# A minibinder against a Variovorax AsnC family transcriptional regulator

The target was an AsnC family transcriptional regulator from Variovorax.

Target sequence: MSTDALAFCLDLGRAHASLTLKLDDDLGAFHGLNFADFTLLYMLLRAEQGRMPMVELARTLGLSMSALIRKMVLLEKTGLAERVEGSGNDTRRHAALRSGGRQLVRDAVTTVEAHCKEAVRCVDQRQLADAHELLRAL

Starting binder: SIEERFEKLFAVARRVGGEEGEKADDAAIDAYMYYLKVEGDPDALPEVEEVLEKKLRDMLARLLRR

Predicted starting complex, target first:
Amino acid sequence: MSTDALAFCLDLGRAHASLTLKLDDDLGAFHGLNFADFTLLYMLLRAEQGRMPMVELARTLGLSMSALIRKMVLLEKTGLAERVEGSGNDTRRHAALRSGGRQLVRDAVTTVEAHCKEAVRCVDQRQLADAHELLRAL
Amino acid sequence: SIEERFEKLFAVARRVGGEEGEKADDAAIDAYMYYLKVEGDPDALPEVEEVLEKKLRDMLARLLRR
């Protein structure tokens, strides 16, 4: 690709912002949720036993630790997630999904998937696979 | 700011690593949680700043010793 790196990064930022705006609208209207919180809860849903170290969650989500902690405080107040002590082989502080959060994410996944399908409706499968692999390498 | 200094503390704890870094990270989480609880009380903020500065100084000294 002859496109320079700056142009690519600016386009990536714009695409993410545009997608986020639309997802926030739908998640807000149907589930009382935003995409950032959905993403956090979804990571926990997929994590072993519904929990993962807070430092790894922050890294995976691209959040500072303080931003993650502030988000966790709000999610705890609404009963969707909680902080738990580590145990066994991993003593670090963990974030864990509560049953209410598990149900909310499961309900919201359908809405998010439908929107994502619509967002890429005109992208052929080869382009989508190539783009996905590129994003995973970043 | 207090936020920026907490972020530095988290970053230094990560760089120290190992059991000591992990304990420092957990302690920093607890300290930040306390800060969030009292951030609207000007009488409590000097205590938060004192604790934060001590933790940061201690972790920086450990990092430089490595």

All structures and binding effects described here were predicted by computation, and none was measured.

## The target surface around Met65 and Ile69

Round 1 made Asp25→Leu and Tyr35→Gln in the binder's helix 2, and the pair was computed to be strongly unfavorable. Asp25 had only grazed the target's Val55 and Met65, and Tyr35 its Arg70. The variant could not be placed reliably on the target, and such marginal contacts did not explain why. The starting design remained the parent sequence.

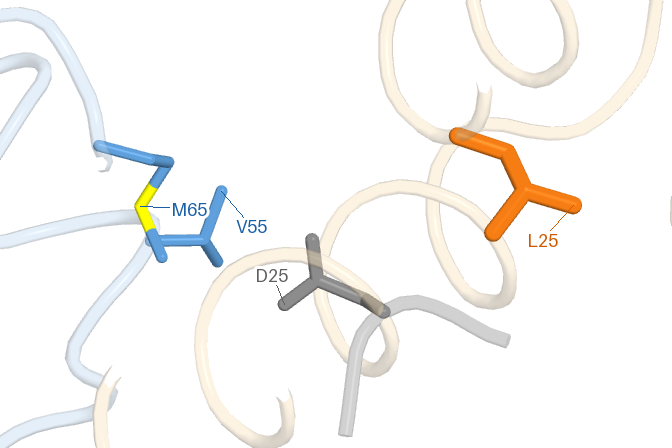
Asp25→Leu, overlaid on the earlier pose near the target's Val55 and Met65, with the old side chain gray, the new one orange and target residues blue. These views use one predicted model apiece and draw its polar contacts as dashes; a bond that most other predictions lack is treated as absent in the text.

Round 2 combined Phe10→Met in helix 1 with Ile29→Arg in helix 2, and the computed effect was highly unfavorable. Both original residues had packed against the target's Met65 and Ile69, with Ile29 also reaching its Met54 and Arg93. No dependable pose emerged. An arginine would plausibly sit badly between hydrophobic side chains and another positive charge, though either mutation could have been responsible.

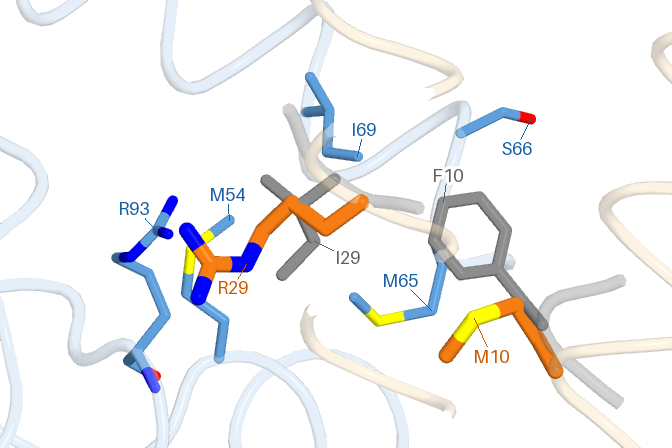
Ile29→Arg and Phe10→Met, overlaid on the earlier pose beside the target's Met54, Met65, Ser66, Ile69 and Arg93.

In round 3, Glu7→Gln with Phe10→Ile was computed to be very unfavorable, and the binding mode became uncertain. Glu7 had hydrogen-bonded to the side chain and backbone of the target's Ser66. Glutamine is a weaker acceptor than a carboxylate, and isoleucine is shorter than phenylalanine, so both helix 1 contacts may have suffered.

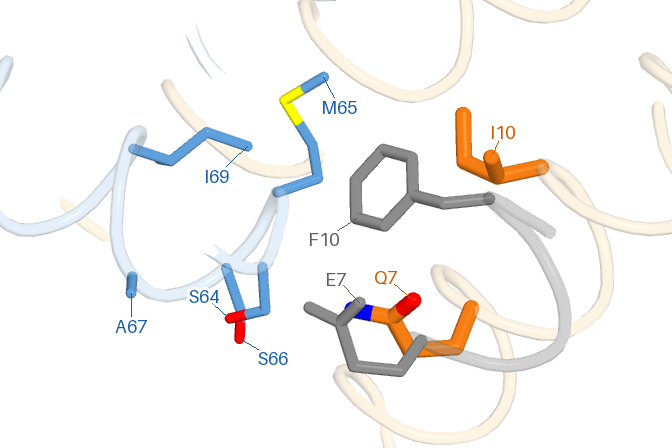
Glu7→Gln and Phe10→Ile, with the target's Ser64, Met65, Ser66, Ala67 and Ile69.

Phe10→Tyr and Glu39→Asp, in round 4, were together computed to be sharply unfavorable, leaving no trustworthy pose. Tyrosine added a hydroxyl to a ring that had lain against the target's Met65 and Ile69. Aspartate shortened a binder loop residue that had formed a salt bridge with the target's Arg70. The cost could have come from burying a polar group or from losing reach.

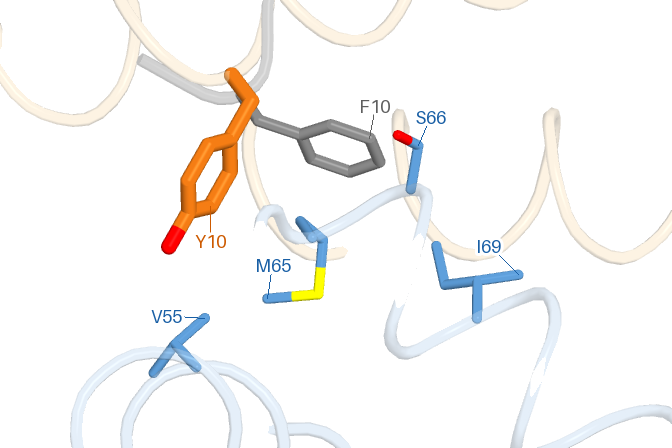
Phe10→Tyr beside the target's Val55, Met65, Ser66 and Ile69.

Round 5 paired Phe10→Leu with Tyr32→His, which was computed to be heavily unfavorable. Tyr32, in helix 2, had packed on the target's Ser66 and Ile69 and hydrogen-bonded to its Arg70. Both replacements were smaller, and the variant had no well-defined placement. The binder's Phe10 looked important, but it was never mutated alone, so that remained an inference.

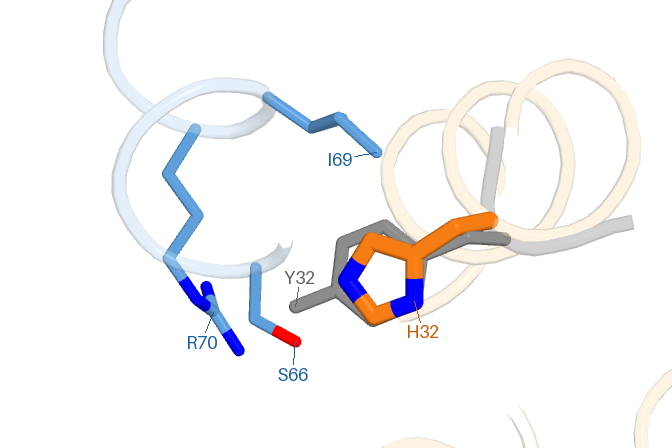
Tyr32→His near the target's Ser66, Ile69 and Arg70.

## The target loop around Arg93

Round 6 made Asp30→Asn in helix 2, computed to be unfavorable by a wide margin. Asp30 had formed a salt bridge with the target's Arg93, and without it the model found no convincing pose. Asparagine has nearly the same shape as aspartate, which pointed to the negative charge as the important feature.

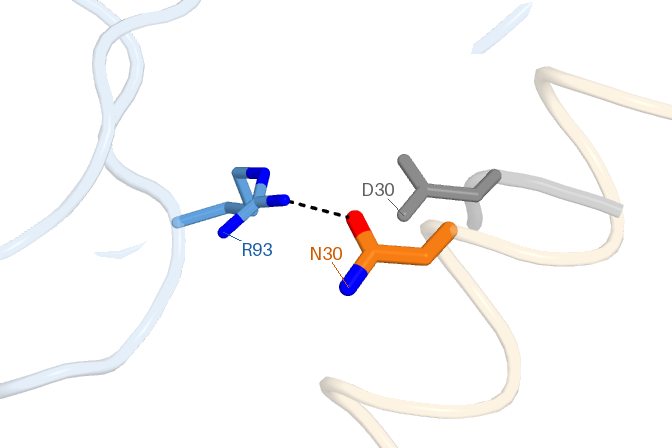
Asp30→Asn and the target's Arg93.

In round 7, Asp26→Asn, one helical turn away, was computed to be favorable. Asp26 had packed on the target's Arg93 and hydrogen-bonded to its backbone. Asn26 kept those contacts, added a hydrogen bond to the backbone of the target's Thr91 and packed on its Arg92. An amide can donate as well as accept hydrogen bonds, which probably suited the exposed loop backbone. The binder's Asp30 also gained a salt bridge with the target's Arg83. This variant became the parent sequence.

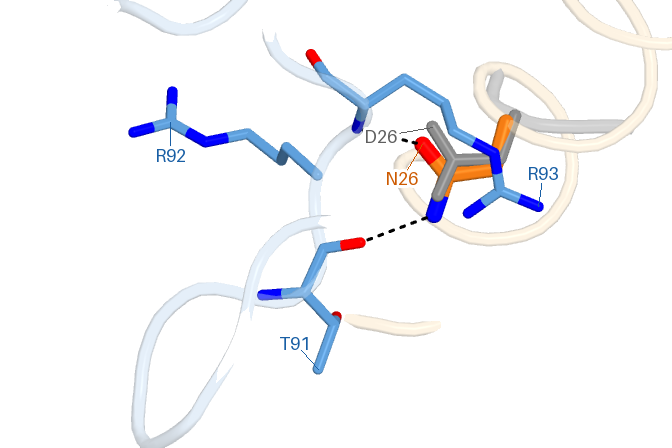
Asp26→Asn against the target's Thr91, Arg92 and Arg93.

Round 8 introduced Ile29→Asp, with an unfavorable computed result. The aspartate formed salt bridges with the target's Arg83 and Arg93 but gave up the packing on its Met54, Met65 and Ile69. The binder's Asp30 lost its bridge to Arg83 as well. The new ion pairs apparently did not repay the lost hydrophobic contact, and Ile29 stayed.

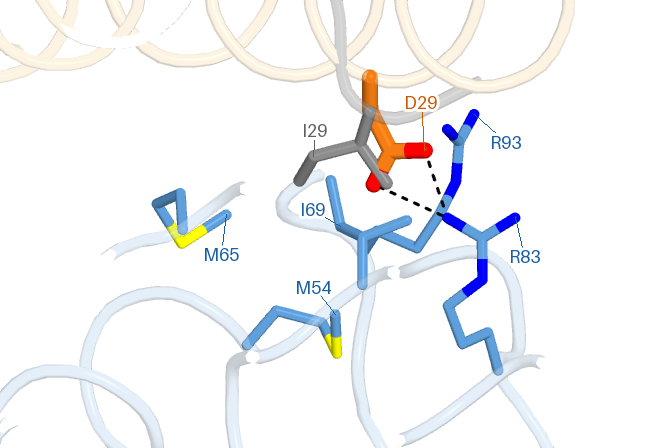
Ile29→Asp among the target's Met54, Met65, Ile69, Arg83 and Arg93.

## Binder helix 1 and the target's Ser66

Glu3→Ala, in round 9, was computed to be roughly neutral. Alanine dropped the salt bridge to the target's Arg70 and made no lasting contact, while the binder's Glu7 gained a hydrogen bond to the backbone of the target's Met65. The bridge therefore seemed dispensable, or easily compensated. The parent sequence was unchanged.

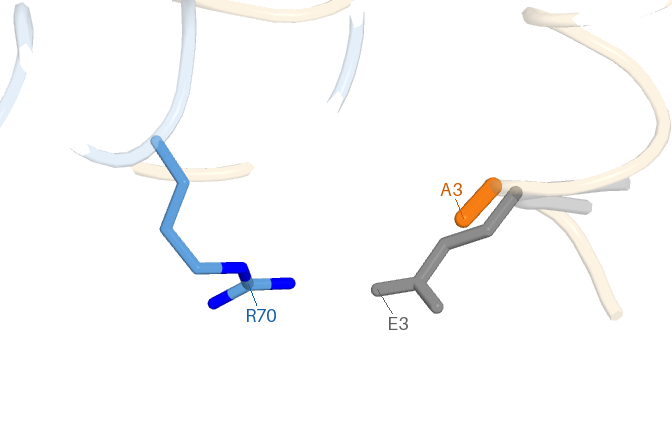
Glu3→Ala and the target's Arg70.

Round 10 brought Glu7→Asp together with Asp25→His, and the combination was computed to be favorable. Asp7 kept the hydrogen bonds to the target's Ser66, though it lost the packing there and a bond to Ser64. His25 packed on the target's Val55 and Met65, which aspartate had hardly reached. The binder's Arg14 also settled on Val55, and its Glu22 bonded to the target's Thr91 while approaching the like-charged Asp90. The ring may have covered the hydrophobic patch better, but neither mutation was isolated, and leucine at position 25 had been part of an unfavorable pair. Both mutations were carried forward.

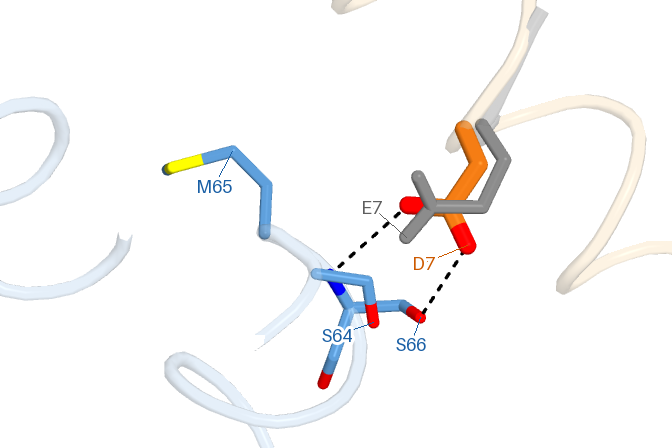
Glu7→Asp beside the target's Ser64, Met65 and Ser66.

For round 11, Glu3→Arg plus Ile29→Met was computed to be unfavorable. Glu3 by now hydrogen-bonded to and packed on the target's Ser66, and arginine kept only the packing. Met29 retained contact with the target's Met54, Ile69 and Arg93 but missed Met65, and the binder's Tyr32 lost its hydrogen bond to the target's Arg70. A positive charge near Arg70 or a looser fit at position 29 could account for this. Neither mutation was kept.

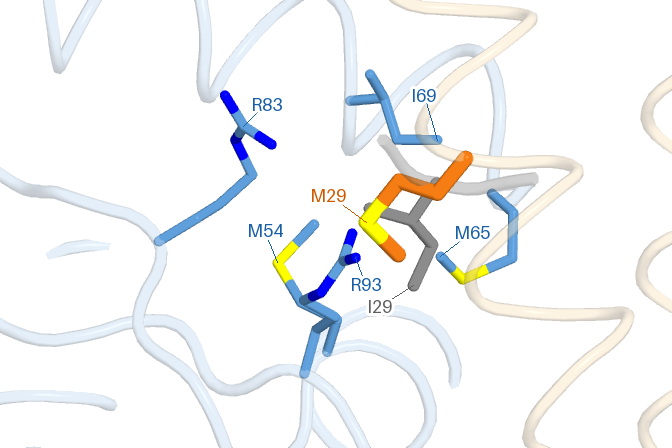
Ile29→Met among the target's Met54, Met65, Ile69, Arg83 and Arg93.

Round 12 made Glu3→Asp and Arg62→Lys, and the computed outcome was favorable. Asp3 still packed on the target's Ser66 but exchanged the hydrogen bond there for a salt bridge with Arg70. The binder's Asp7 gained hydrogen bonds to the target's Ser64 and the Met65 backbone. Position 62, in helix 3, had no persistent target contact before or after. The improved polar network was the likelier explanation, although an indirect effect of lysine could not be excluded. Both mutations entered the parent sequence.

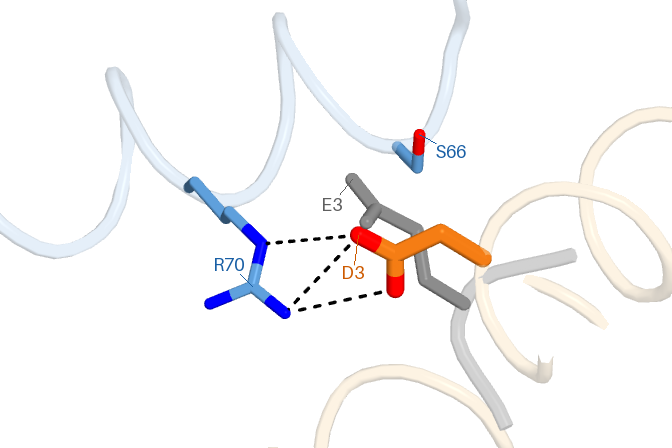
Glu3→Asp with the target's Ser66 and Arg70.

## Binder helix 2 and the target's Arg70

In round 13, Tyr32→Phe with Met33→Ala was computed to be unfavorable. Phe32 preserved the packing on the target's Ser66, Ile69 and Arg70 but could not hydrogen-bond to Arg70. Alanine scarcely reached the target's Ile69, Val73 and Arg83, where Met33 had packed. The binder's Leu36 picked up contacts with Ile69 and Val73, evidently without making up the difference, and the pair was dropped.

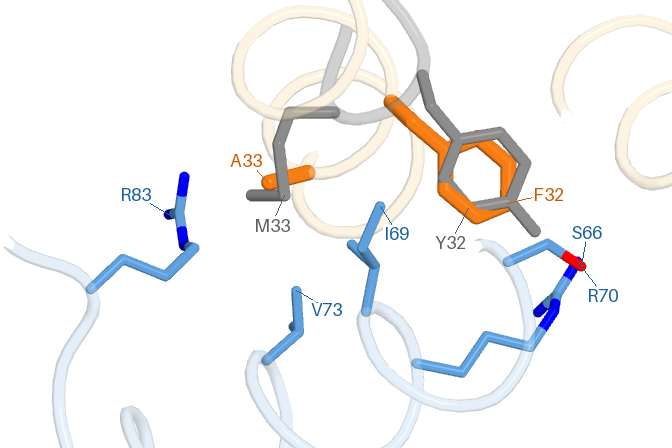
Tyr32→Phe and Met33→Ala facing the target's Ser66, Ile69, Arg70, Val73 and Arg83.

Round 14 combined Arg14→Glu with Tyr32→Phe and was computed to make little difference. Glu14, in helix 1, packed on the target's Val55 as arginine had, suggesting that this contact tolerated either charge. Phe32 again lacked the hydrogen bond to the target's Arg70. The parent sequence was retained.

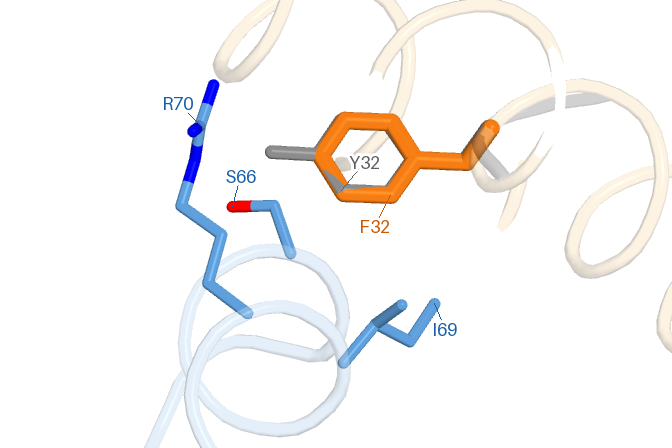
Tyr32→Phe in the variant carrying Arg14→Glu, with the target's Ser66, Ile69 and Arg70.

Glu22→Val and Tyr32→Phe, in round 15, were computed to be unfavorable together. Valine, in helix 2, removed the charge near the target's Asp90 and kept the packing on Arg92, but lost the hydrogen bond to Thr91. The bond from position 32 to the target's Arg70 also went, as did those from the binder's Asp7 to the target's Ser64 and Met65. Relieving the repulsion was apparently not enough, and the variant was set aside.

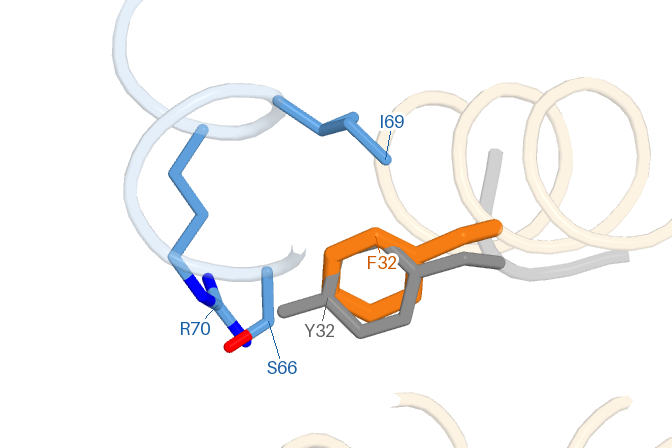
Tyr32→Phe in the variant carrying Glu22→Val, with the target's Ser66, Ile69 and Arg70.

Round 16 tested Tyr32→Phe alone, and it was computed to be unfavorable. The ring packed as before, but the hydrogen bond to the target's Arg70 disappeared, along with the binder's Asp7 bond to the target's Met65 backbone. The hydroxyl thus appeared useful, and Tyr32 stayed. Arg14→Glu may have offset its loss in round 14, though the contacts did not show how.

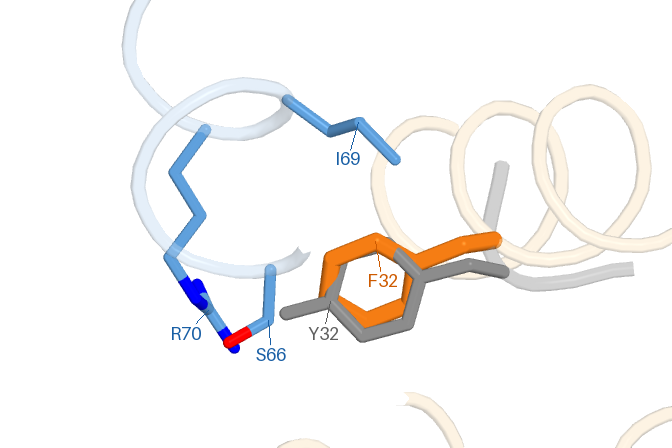
Tyr32→Phe alone, against the target's Ser66, Ile69 and Arg70.

## The whole interface

The best design came from round 12 and carried Glu3→Asp, Glu7→Asp, Asp25→His, Asp26→Asn and Arg62→Lys. It was computed to be far more favorable than the start, with a confidently predicted interface.

Final binder: SIDERFDKLFAVARRVGGEEGEKAHNAAIDAYMYYLKVEGDPDALPEVEEVLEKKLRDMLAKLLRR

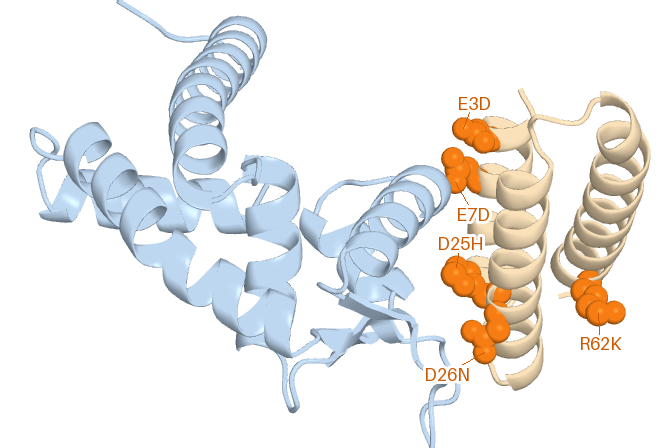
The final complex, with the target pale blue, the binder pale orange and the side chains that differ from the start shown as orange spheres.

The predictions favored a hydrophobic center, with the binder's Phe10, Ile29 and Met33 covering the target's Met65, Ile69 and Val73, and His25 extending the packing to Val55. Around it, they favored short acids at binder positions 3 and 7, facing the target's Arg70 and Ser64 to Ser66, although both arrived in paired mutations. Single mutations gave the clearest guidance for the binder: an amide at 26 for the target's loop backbone, a negative charge at 30 for its Arg93, and tyrosine at 32 to pack on and hydrogen-bond to its Arg70. The predictions argued against putting a charge at 29, neutralizing Asp30 or removing the Tyr32 hydroxyl and, less directly, against replacing Phe10 or truncating Met33.